Target, an SseB protein N-terminal domain-containing protein from Kibdelosporangium: MVAAFRRATVYAERHDTAIPMRDYPAGQGLWLPVYSSLAEMARSLGRECAFFSLSGADLLDDLVPCLTRAHGRIIAVMLDPDSAHAMAFPPVRGIVPDDIAVSGGGR

Starting antibody Fv, with heavy (HC) and light (LC) chains each numbered sequentially: VH: EVKLEESGGGLVQPGGSMKLSCAASGFSSKRMVVDWVRQSPEKGLEWVAEIMLVLGLEAIHYAESVKGRFTVSRDDSKSSVYLQMNSLRAEDTGIYYCSGEGLEYWGQGTLVTVSA VL: QVVLTQSPGIMSASPGEKVTITCSASSSVQFMYWFQQKPGTSPKLWIYSTSNLASGVPARFRGSGSGTSYSLTISRMEAEDAATYYCQQVRDGTITFGGGTKLEIK

The two are predicted to dock like this:
């Protein structure tokens, strides 16, 4: 699951140098939406946007750690939000580098 | 290995300007994060500014106390980050460090003295 | 901006004594960092992401806490631990440090 995501190319929205994220409804963290295709992005957002693409590995190993440090907030990645195949990648050991990993719900 | 070395400090009058340099090497091709942090006996450690370059995306942030007066820039051909300080005040006096990779690596510091 | 208040400002400890330094945040934060600094040297990252020891940090150090209350603990004080310790947080691009705790050996 994570290994396949890490090899995949994903797309993310950007506003100049900012990357839109939203608060968890019940929590203290942020969601970073990413998309498996531009078609999925267009369907989910329903509007035009500036975007960029990267590997899942670059997302998890480099971008998420930098955004976590910059915001000081826990970030979970949400693949293809609002779709039947939506998938979350929580910021835990085995998904993100240990230095930003949290104790999710697991052991 | 990330290495940082500050230069450009010295004595300057209030209202003056000064530009600090940070020779910064050893960062990965995918990301570079450099922070300016200053230290004084009165205020201890005080963050000044950050430049972050990750996967081609650049972000710059400033402490409220220096916004509008200080500017961070970089020159990739010289592997350097700069802090341009304008409208200097006595409270800007301190040792200025450049720090890398989220404050993990630190230079030796350069002293800035703002005094009449 | 999040204000970090360290306590105590100065303390002494005998060798072998347990030491606890606290850092209180004016609003909830998710990550706390700790730095050690000895006179005439640059700060060193000591504890990152609340509870992880930086490379080369002795196992007698521990970081803990959540929300607005964080601490650095030394299980058994040693002479080399005498230094000033700073806590640090980041929120939405803004980094702040605590005022420091000077730890002296008795």
């Amino acid at each position: 699951m994570v290994a396949a995501f890490r090899r995949a190319t994903v797309y993310a929205e950007r506003h100049d140098t900012a990357i839109p994220m939203r608060d968890y409804p019940a929590g203290q963290g942020l969601w970073l939406p990413v998309y498996s295709s531009l078609a999925e992005m267009a369907r989910s957002l329903g509007r035009e946007c500036a975007f960029f693409s990267l590997s899942g590995a670059d997302l998890l190993d480099d971008l998420v750690p930098c955004l976590t440090r910059a915001h000081g907030r826990i970030i979970a990645v949400m693949l293809d939000p609002d779709s039947a195949h939506a998938m979350a990648f929580p910021p835990v050991r085995g998904i993100v580098p240990d230095d930003i990993a949290v104790s999710g719900g697991g052991r | 290995e990330v290495k940082l070395e500050e230069s450009g400090g010295g004595l300057v009058q209030p209202g003056g300007s000064m530009k600090l340099s940070c020779a910064a090497s050893g960062f990965s091709s995918k990301r570079m994060v450099v922070d300016w942090v200053r230290q004084s006996p009165e205020k201890g450690l005080e963050w000044v500014a950050e430049i972050m370059l990750v996967l081609g995306l650049e972000a710059i942030h400033y402490a409220e106390s220096v916004k509008g007066r200080f500017t961070v820039s970089r020159d990739d051909s010289k592997s350097s980050v700069y802090l341009q300080m304008n409208s200097l005040r006595a409270e800007d006096t301190g040792i200025y460090y450049c720090s890398g990779e989220g404050l993990e690596y630190w230079g030796q510091g350069t002293l800035v003295t703002v005094s009449a | 901006q999040v204000v970090l208040t360290q306590s105590p400002g100065i303390m002494s400890a005998s060798p072998g004594e347990k030491v606890t330094i606290t850092c209180s945040a004016s609003s909830s934060v998710q990550f706390m960092y700790w730095f050690q600094q000895k006179p005439g040297t640059s700060p060193k990252l000591w504890i990152y992401s609340t509870s992880n020891l930086a490379s080369g940090v002795p196992a007698r150090f521990r970081g803990s806490g959540s929300g607005t209350s964080y601490s650095l603990t030394i299980s058994r004080m040693e002479a080399e631990d005498a230094a000033t310790y700073y806590c640090q947080q980041v929120r939405d691009g803004t980094i702040t440090f605590g005022g420091g705790t000077k730890l002296e050996i008795k």

All structures and binding changes here were predicted by a computational model, and none was measured.

## Variant 1: LC V90T and I95M

With LC V90T and LC I95M, computed binding went up relative to the starting design. LC Val90, in CDR-L3, had packed against Arg69 and Ala70 in a target helix. Threonine, similarly branched but with a hydroxyl replacing a methyl group, kept only the Ala70 contact, and HC Leu57 lost its packing on target Arg14. LC position 95 had no consistent target contact before or after. These contacts did not explain the gain. The variant became the current lead, and both mutations were carried forward.

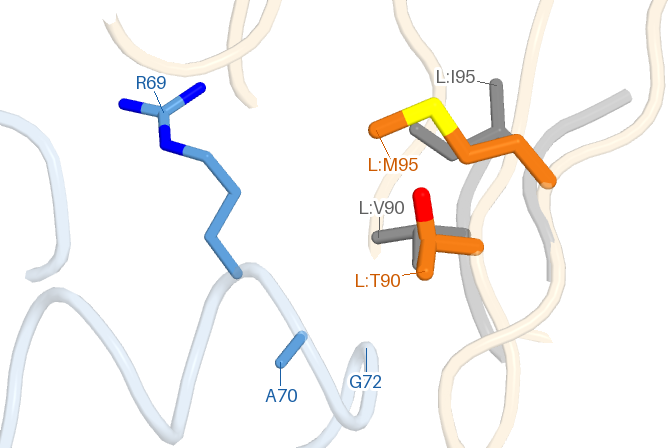
LC V90T and I95M near target Arg69, Ala70 and Gly72, with old side chains in gray, new ones in orange and target residues in blue. The close-ups each come from a single predicted structure, whose polar contacts are dashed; only those that persist from model to model count as bonds in the text.

## Variant 2: HC L55Q and LC T90S

Pairing HC L55Q with LC T90S brought a large predicted loss. In the current lead, HC Leu55 of CDR-H2 lay against target Asp58, and LC Thr90 against target Ala70. The variant could not be placed reliably on the target. Glutamine is more polar than leucine and serine lacks threonine's methyl group, so either may have removed useful nonpolar packing.

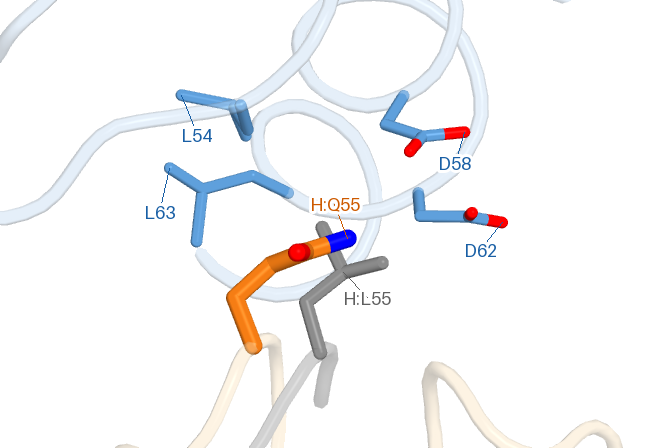
HC L55Q with target Leu54, Asp58, Asp62 and Leu63.

## Variant 3: HC K30S and LC R91N

The combination of HC K30S and LC R91N was far inferior by the score. HC Lys30, in CDR-H1, had formed a salt bridge with target Asp58 and packed on Asp62, an acidic patch that a short, neutral serine cannot complement in charge. LC Arg91, in CDR-L3, had packed against target Arg73 despite their shared positive charge. No dependable binding geometry emerged, suggesting that any relief of repulsion was outweighed by lost interactions.

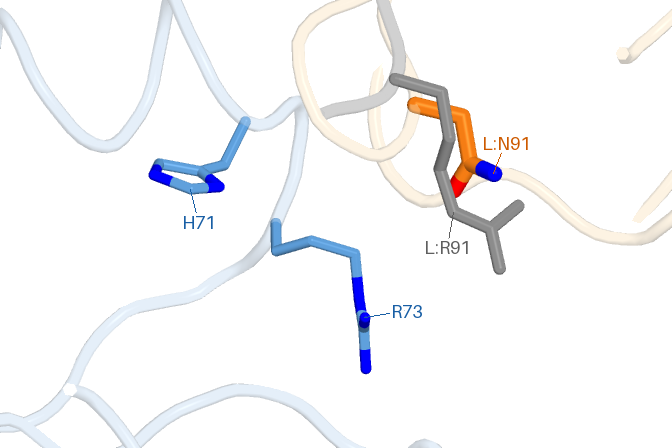
LC R91N beside target His71 and Arg73.

## Variant 4: LC Y33D and S49E

When LC Y33D and LC S49E were introduced, predicted affinity fell steeply. LC Tyr33 had only grazed target Arg69, while LC Ser49, in CDR-L2, had hydrogen-bonded to the backbone of target Asp99. The new complex was too uncertain to read. Glutamate may have been repelled by Asp99, and exchanging an aromatic ring for aspartate may have disturbed the antibody's own packing.

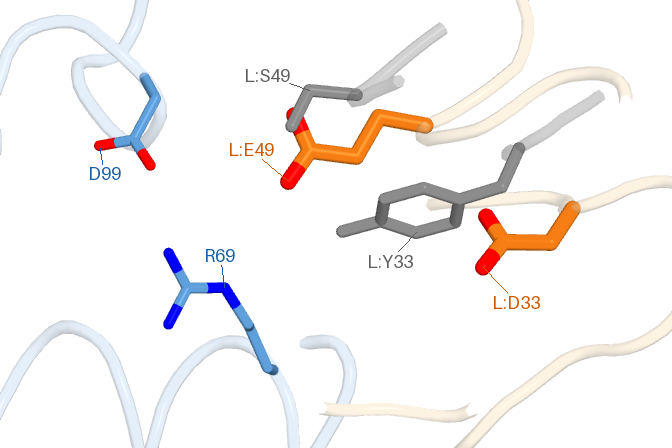
LC S49E and Y33D with target Arg69 and Asp99.

## Variant 5: LC Q30Y and T90S

The variant carrying LC Q30Y and LC T90S badly underperformed the current lead in silico. LC Gln30, in CDR-L1, had hydrogen-bonded to the backbones of target Gln28 and Ile74 and packed on Arg73 and Ile74. Its flexible amide can both donate and accept hydrogen bonds, in a geometry that tyrosine is unlikely to copy. The model found no convincing arrangement, however, and the methyl group lost from LC Thr90 beside target Ala70 could also have mattered.

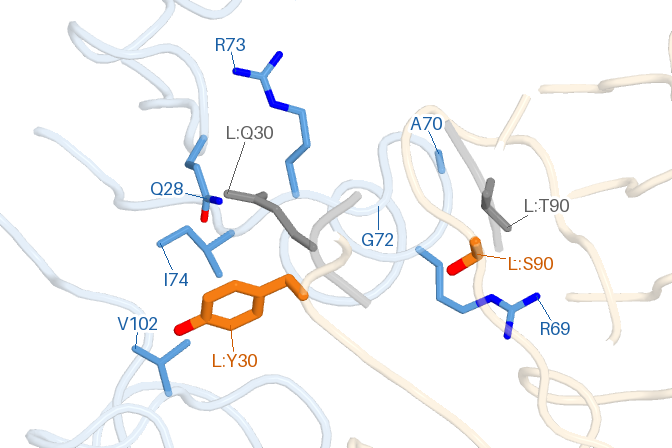
LC Q30Y and T90S among target Gln28, Arg69, Ala70, Gly72, Arg73 and Ile74.

## Variant 6: LC Q30N and R91S

Computed binding dropped sharply with LC Q30N and LC R91S, and the orientation on the target was unresolved. Asparagine kept the amide of LC Gln30 but was one methylene shorter, perhaps too short to bridge the backbones of target Gln28 and Ile74. Serine likewise lacked the length with which LC Arg91 had lain against target Arg73.

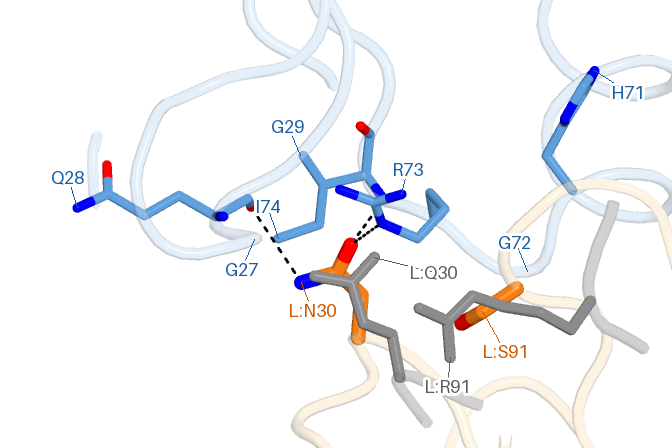
LC Q30N and R91S near target Gln28 and the stretch from His71 to Ile74.

## Variant 7: HC E101K and LC R91Q

HC E101K together with LC R91Q gave a heavy predicted loss and no trustworthy complex. HC Glu101, in CDR-H3, had made no stable target contact, so any harm from reversing its charge was probably indirect, through loop shape or overall electrostatics. Glutamine at LC position 91 removed the like charge near target Arg73 but also shortened the side chain that had packed there.

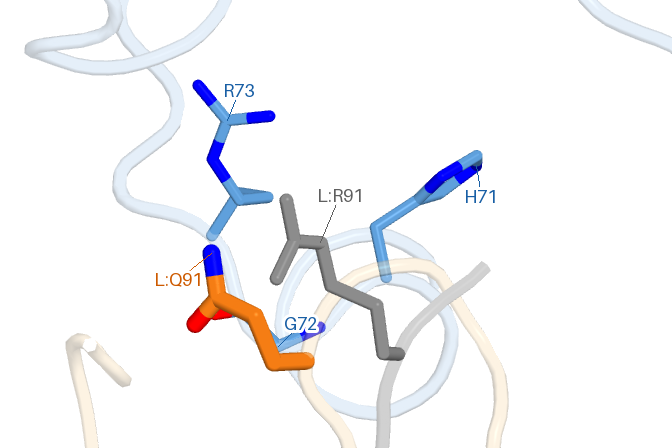
LC R91Q facing target His71, Gly72 and Arg73.

## Variant 8: LC S49H and R91D

With LC S49H and LC R91D, the design was greatly inferior by the score. Aspartate might in principle have paired with target Arg73, but no well-defined complex supported that idea. Histidine, meanwhile, put a ring where the small LC Ser49 had bonded to the target Asp99 backbone. As with glutamate earlier, the larger side chain may have fitted poorly.

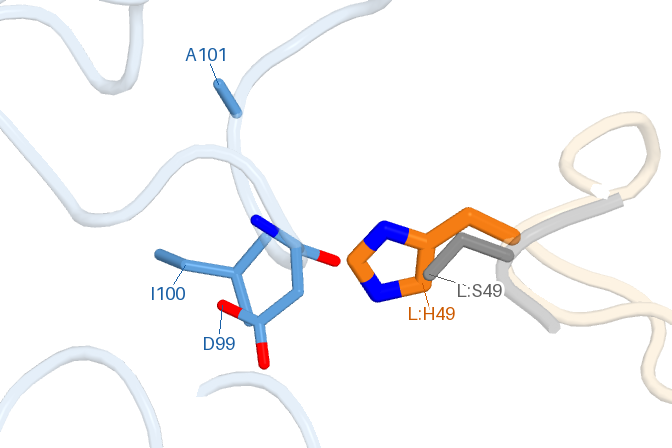
LC S49H next to target Asp99, Ile100 and Ala101.

## Variant 9: LC Y48H and R91Q

Predicted affinity fell with LC Y48H and LC R91Q. The framework residue LC Tyr48 had packed on target Asp99, and histidine kept this contact while adding a hydrogen bond to its backbone. LC Gln91, however, only brushed target His71, Gly72 and Arg73.

Neighboring contacts shifted too. LC Thr90 traded packing on target Ala70 for a hydrogen bond to the Arg69 backbone, HC Arg31 replaced HC Val54 in packing on target Asp62, and HC Leu57 gained target Ile19. The new hydrogen bonds apparently did not repay the lost packing. Since R91Q cost less here than in variant 7, its partner mutation evidently mattered.

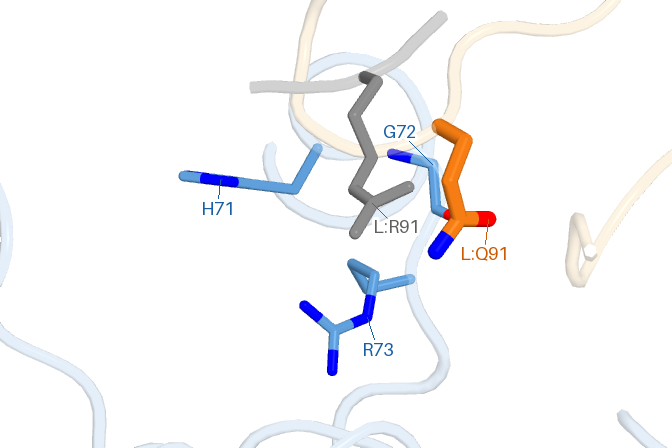
LC R91Q alongside target His71, Gly72 and Arg73.

## Variant 10: HC E58R and LC Y33F

Combining HC E58R with LC Y33F sent computed binding far down. HC position 58, in CDR-H2, made only marginal contact with target Thr17 as either glutamate or arginine. Removing the hydroxyl of LC Tyr33 ended its faint contact with target Arg69. Such small contact changes did not account for so large a loss, though both charge reversals away from close contact so far had made the antibody more positive.

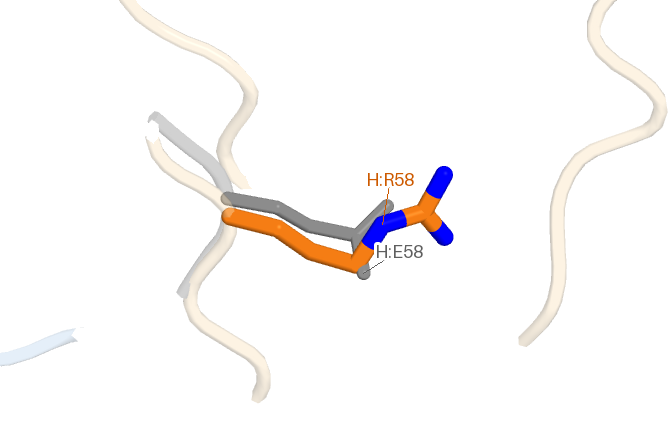
HC E58R, with no target residue near enough to be drawn.

## Variant 11: LC T90N and R91N

The adjacent mutations LC T90N and LC R91N underperformed in silico. LC Asn90 gave up threonine's packing on target Ala70, instead hydrogen-bonding to the backbone of Arg69 and making a main-chain hydrogen bond with Gly72. LC Asn91 merely skimmed target His71, Gly72 and Arg73. As in variant 9, added polar contacts seemed a poor exchange for packing on Ala70 and Arg73.

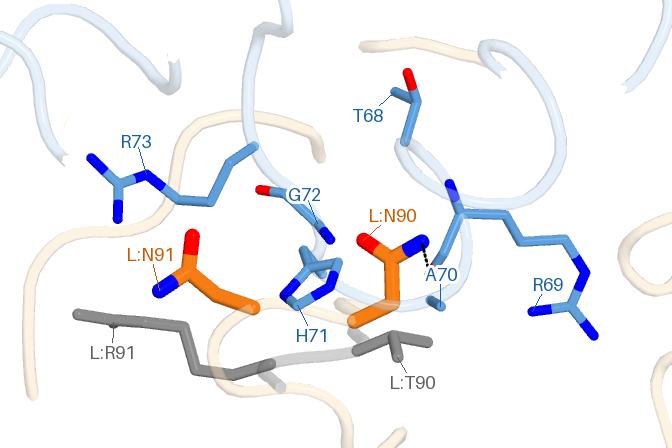
LC T90N and R91N along the target segment from Thr68 to Arg73.

## Variant 12: HC L57P and LC F31M

A large predicted loss followed HC L57P and LC F31M, and the binding mode became uncertain. HC Leu57 had packed on Phe52 in a target strand, and proline both shortened its reach and constrained the CDR-H2 backbone. LC Phe31, in CDR-L1, had nestled against target Thr68, Gly72, Arg73 and Ile74. Methionine remained hydrophobic but lacked the flat, rigid ring that probably suited this surface.

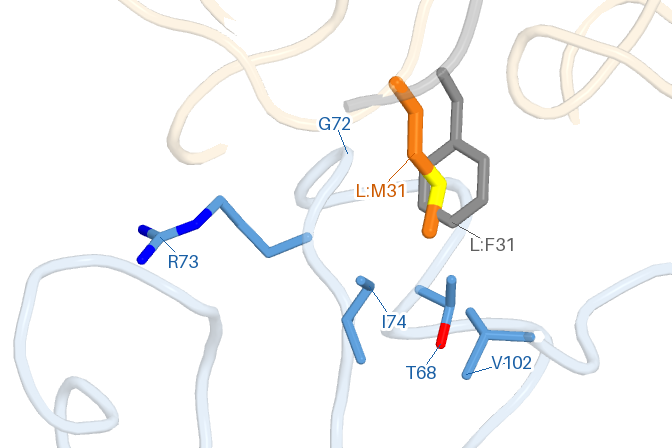
LC F31M with target Thr68, Gly72, Arg73, Ile74 and Val102.

## Variant 13: HC L57V and G102D

HC L57V with HC G102D proved much inferior by the score. Valine, shorter than HC Leu57, may have failed to reach target Phe52. HC Gly102, in CDR-H3, had been at the edge of contact with target Arg69, so aspartate offered a possible charge partner. With no reliable placement of the antibody, there was no evidence that such a pair formed.

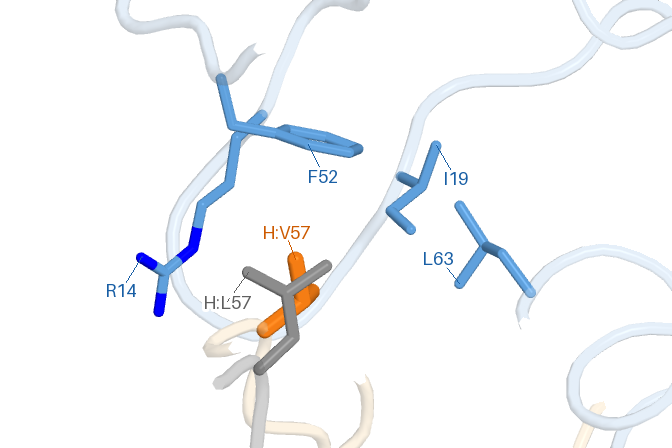
HC L57V near target Arg14, Ile19, Phe52 and Leu63.

## Variant 14: HC R31P and LC D92E

Predicted affinity fell markedly for HC R31P plus LC D92E, which yielded no credible complex. Proline removed the charge behind the salt bridge from HC Arg31 to target Asp62 and could have distorted CDR-H1. LC Asp92 had bonded to target His71 from backbone to backbone, which glutamate could in principle also do. The proline was therefore the likelier cause, although it was not tested alone.

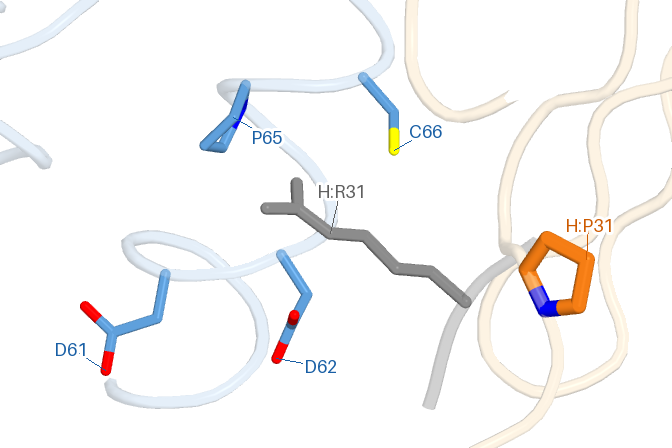
HC R31P, overlaid on the earlier design's pose, with target Asp61, Asp62, Pro65 and Cys66.

## Variant 15: LC F31W and R91N

The LC F31W and LC R91N variant underperformed by a wide margin in silico. Tryptophan retained phenylalanine's contacts with target Thr68, Gly72, Arg73 and Ile74 and extended to Ile100. Yet its neighbor LC Gln30 lost its hydrogen bonds to the backbones of target Gln28 and Ile74, along with its packing on Arg73. LC Asn91 was left just brushing target His71. The larger ring may have displaced the glutamine, gaining surface at the expense of well-placed polar contacts.

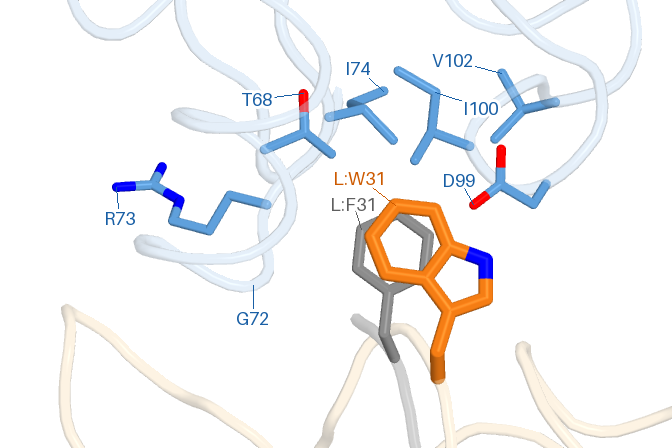
LC F31W among target Thr68, Gly72, Arg73, Ile74, Asp99 and Ile100.

## Variant 16: HC G102P and LC G93Y

HC G102P and LC G93Y produced a large predicted gain. LC Tyr93, in CDR-L3, preserved glycine's main-chain hydrogen bond with target Ala70 and added packing on Ala70 and His71. LC Asp92 also gained a main-chain bond to target Ala70. LC Arg91 no longer had its charge close to target Arg73, while HC Met52 lost its packing on target Cys66.

HC Pro102 touched target Arg69 as lightly as glycine had. The new aromatic packing was the most visible explanation, but replacing flexible glycines may also have steadied both loops, so neither mutation could take sole credit. Both were carried forward, and this variant became the current lead.

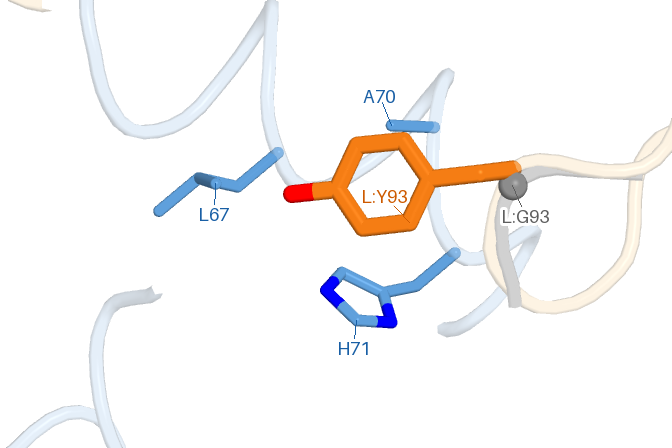
LC G93Y with target Leu67, Ala70 and His71.

## Variant 17: HC L57I and LC D92T

Against this new lead, computed binding went down with HC L57I and LC D92T. HC Leu57 had by now regained target Arg14 alongside Phe52, but isoleucine, which branches closer to the backbone, held only Phe52. LC Thr92 kept the main-chain bonds to target Ala70 and His71 but lost aspartate's additional hydrogen bond to His71. Either loss could have contributed, and neither mutation was kept.

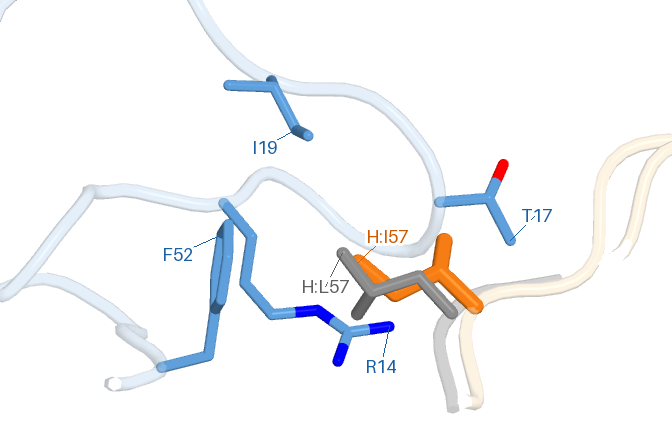
HC L57I near target Arg14, Thr17, Ile19 and Phe52.

## The resulting design

Variant 16 was the best overall, far superior to the starting design by the score and with a confidently predicted interface. It carried HC G102P and LC V90T, G93Y and I95M.

Final sequence: VH: EVKLEESGGGLVQPGGSMKLSCAASGFSSKRMVVDWVRQSPEKGLEWVAEIMLVLGLEAIHYAESVKGRFTVSRDDSKSSVYLQMNSLRAEDTGIYYCSGEPLEYWGQGTLVTVSA VL: QVVLTQSPGIMSASPGEKVTITCSASSSVQFMYWFQQKPGTSPKLWIYSTSNLASGVPARFRGSGSGTSYSLTISRMEAEDAATYYCQQTRDYTMTFGGGTKLEIK

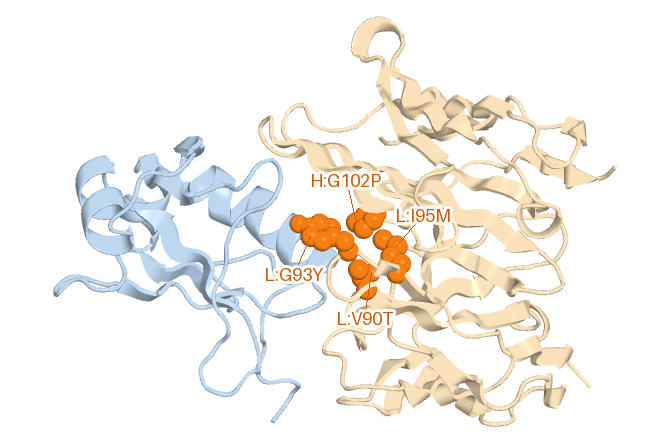
The whole final complex, with the target in pale blue, the antibody in pale orange and side chains that differ from the start as orange spheres.

## What the predictions favored

On the heavy chain, the predictions favored long, basic side chains at HC Lys30 and Arg31, forming salt bridges with target Asp58 and Asp62. Beside them lay aliphatic packing, with HC Val54 on target Leu63 and Cys66, HC Leu55 on target Asp58, and HC Leu57 on target Arg14 and Phe52.

The light chain covered the end of the target helix and the following loop. Here the preferred set was an amide of glutamine's length at LC Gln30, bonding to the target Gln28 and Ile74 backbones, and a medium-sized ring at LC Phe31 against target Thr68 and Gly72 to Ile74. Target Ala70 and His71 were best served by packing from LC Thr90 and the aromatic LC Tyr93, supported by hydrogen bonds from LC Asp92 and the CDR-L3 backbone. LC Tyr48 and the small LC Ser49 held target Asp99.

The predictions disfavored variants that removed the CDR-H1 positive charges, resized LC positions 30 or 31, enlarged LC Ser49, replaced HC Leu57 or LC Tyr33, or traded packing for extra hydrogen bonds. Every variant replacing LC Arg91 also fared worse, despite its initial like-charge contact. Because all mutations came in pairs, these preferences remained inferences about individual positions.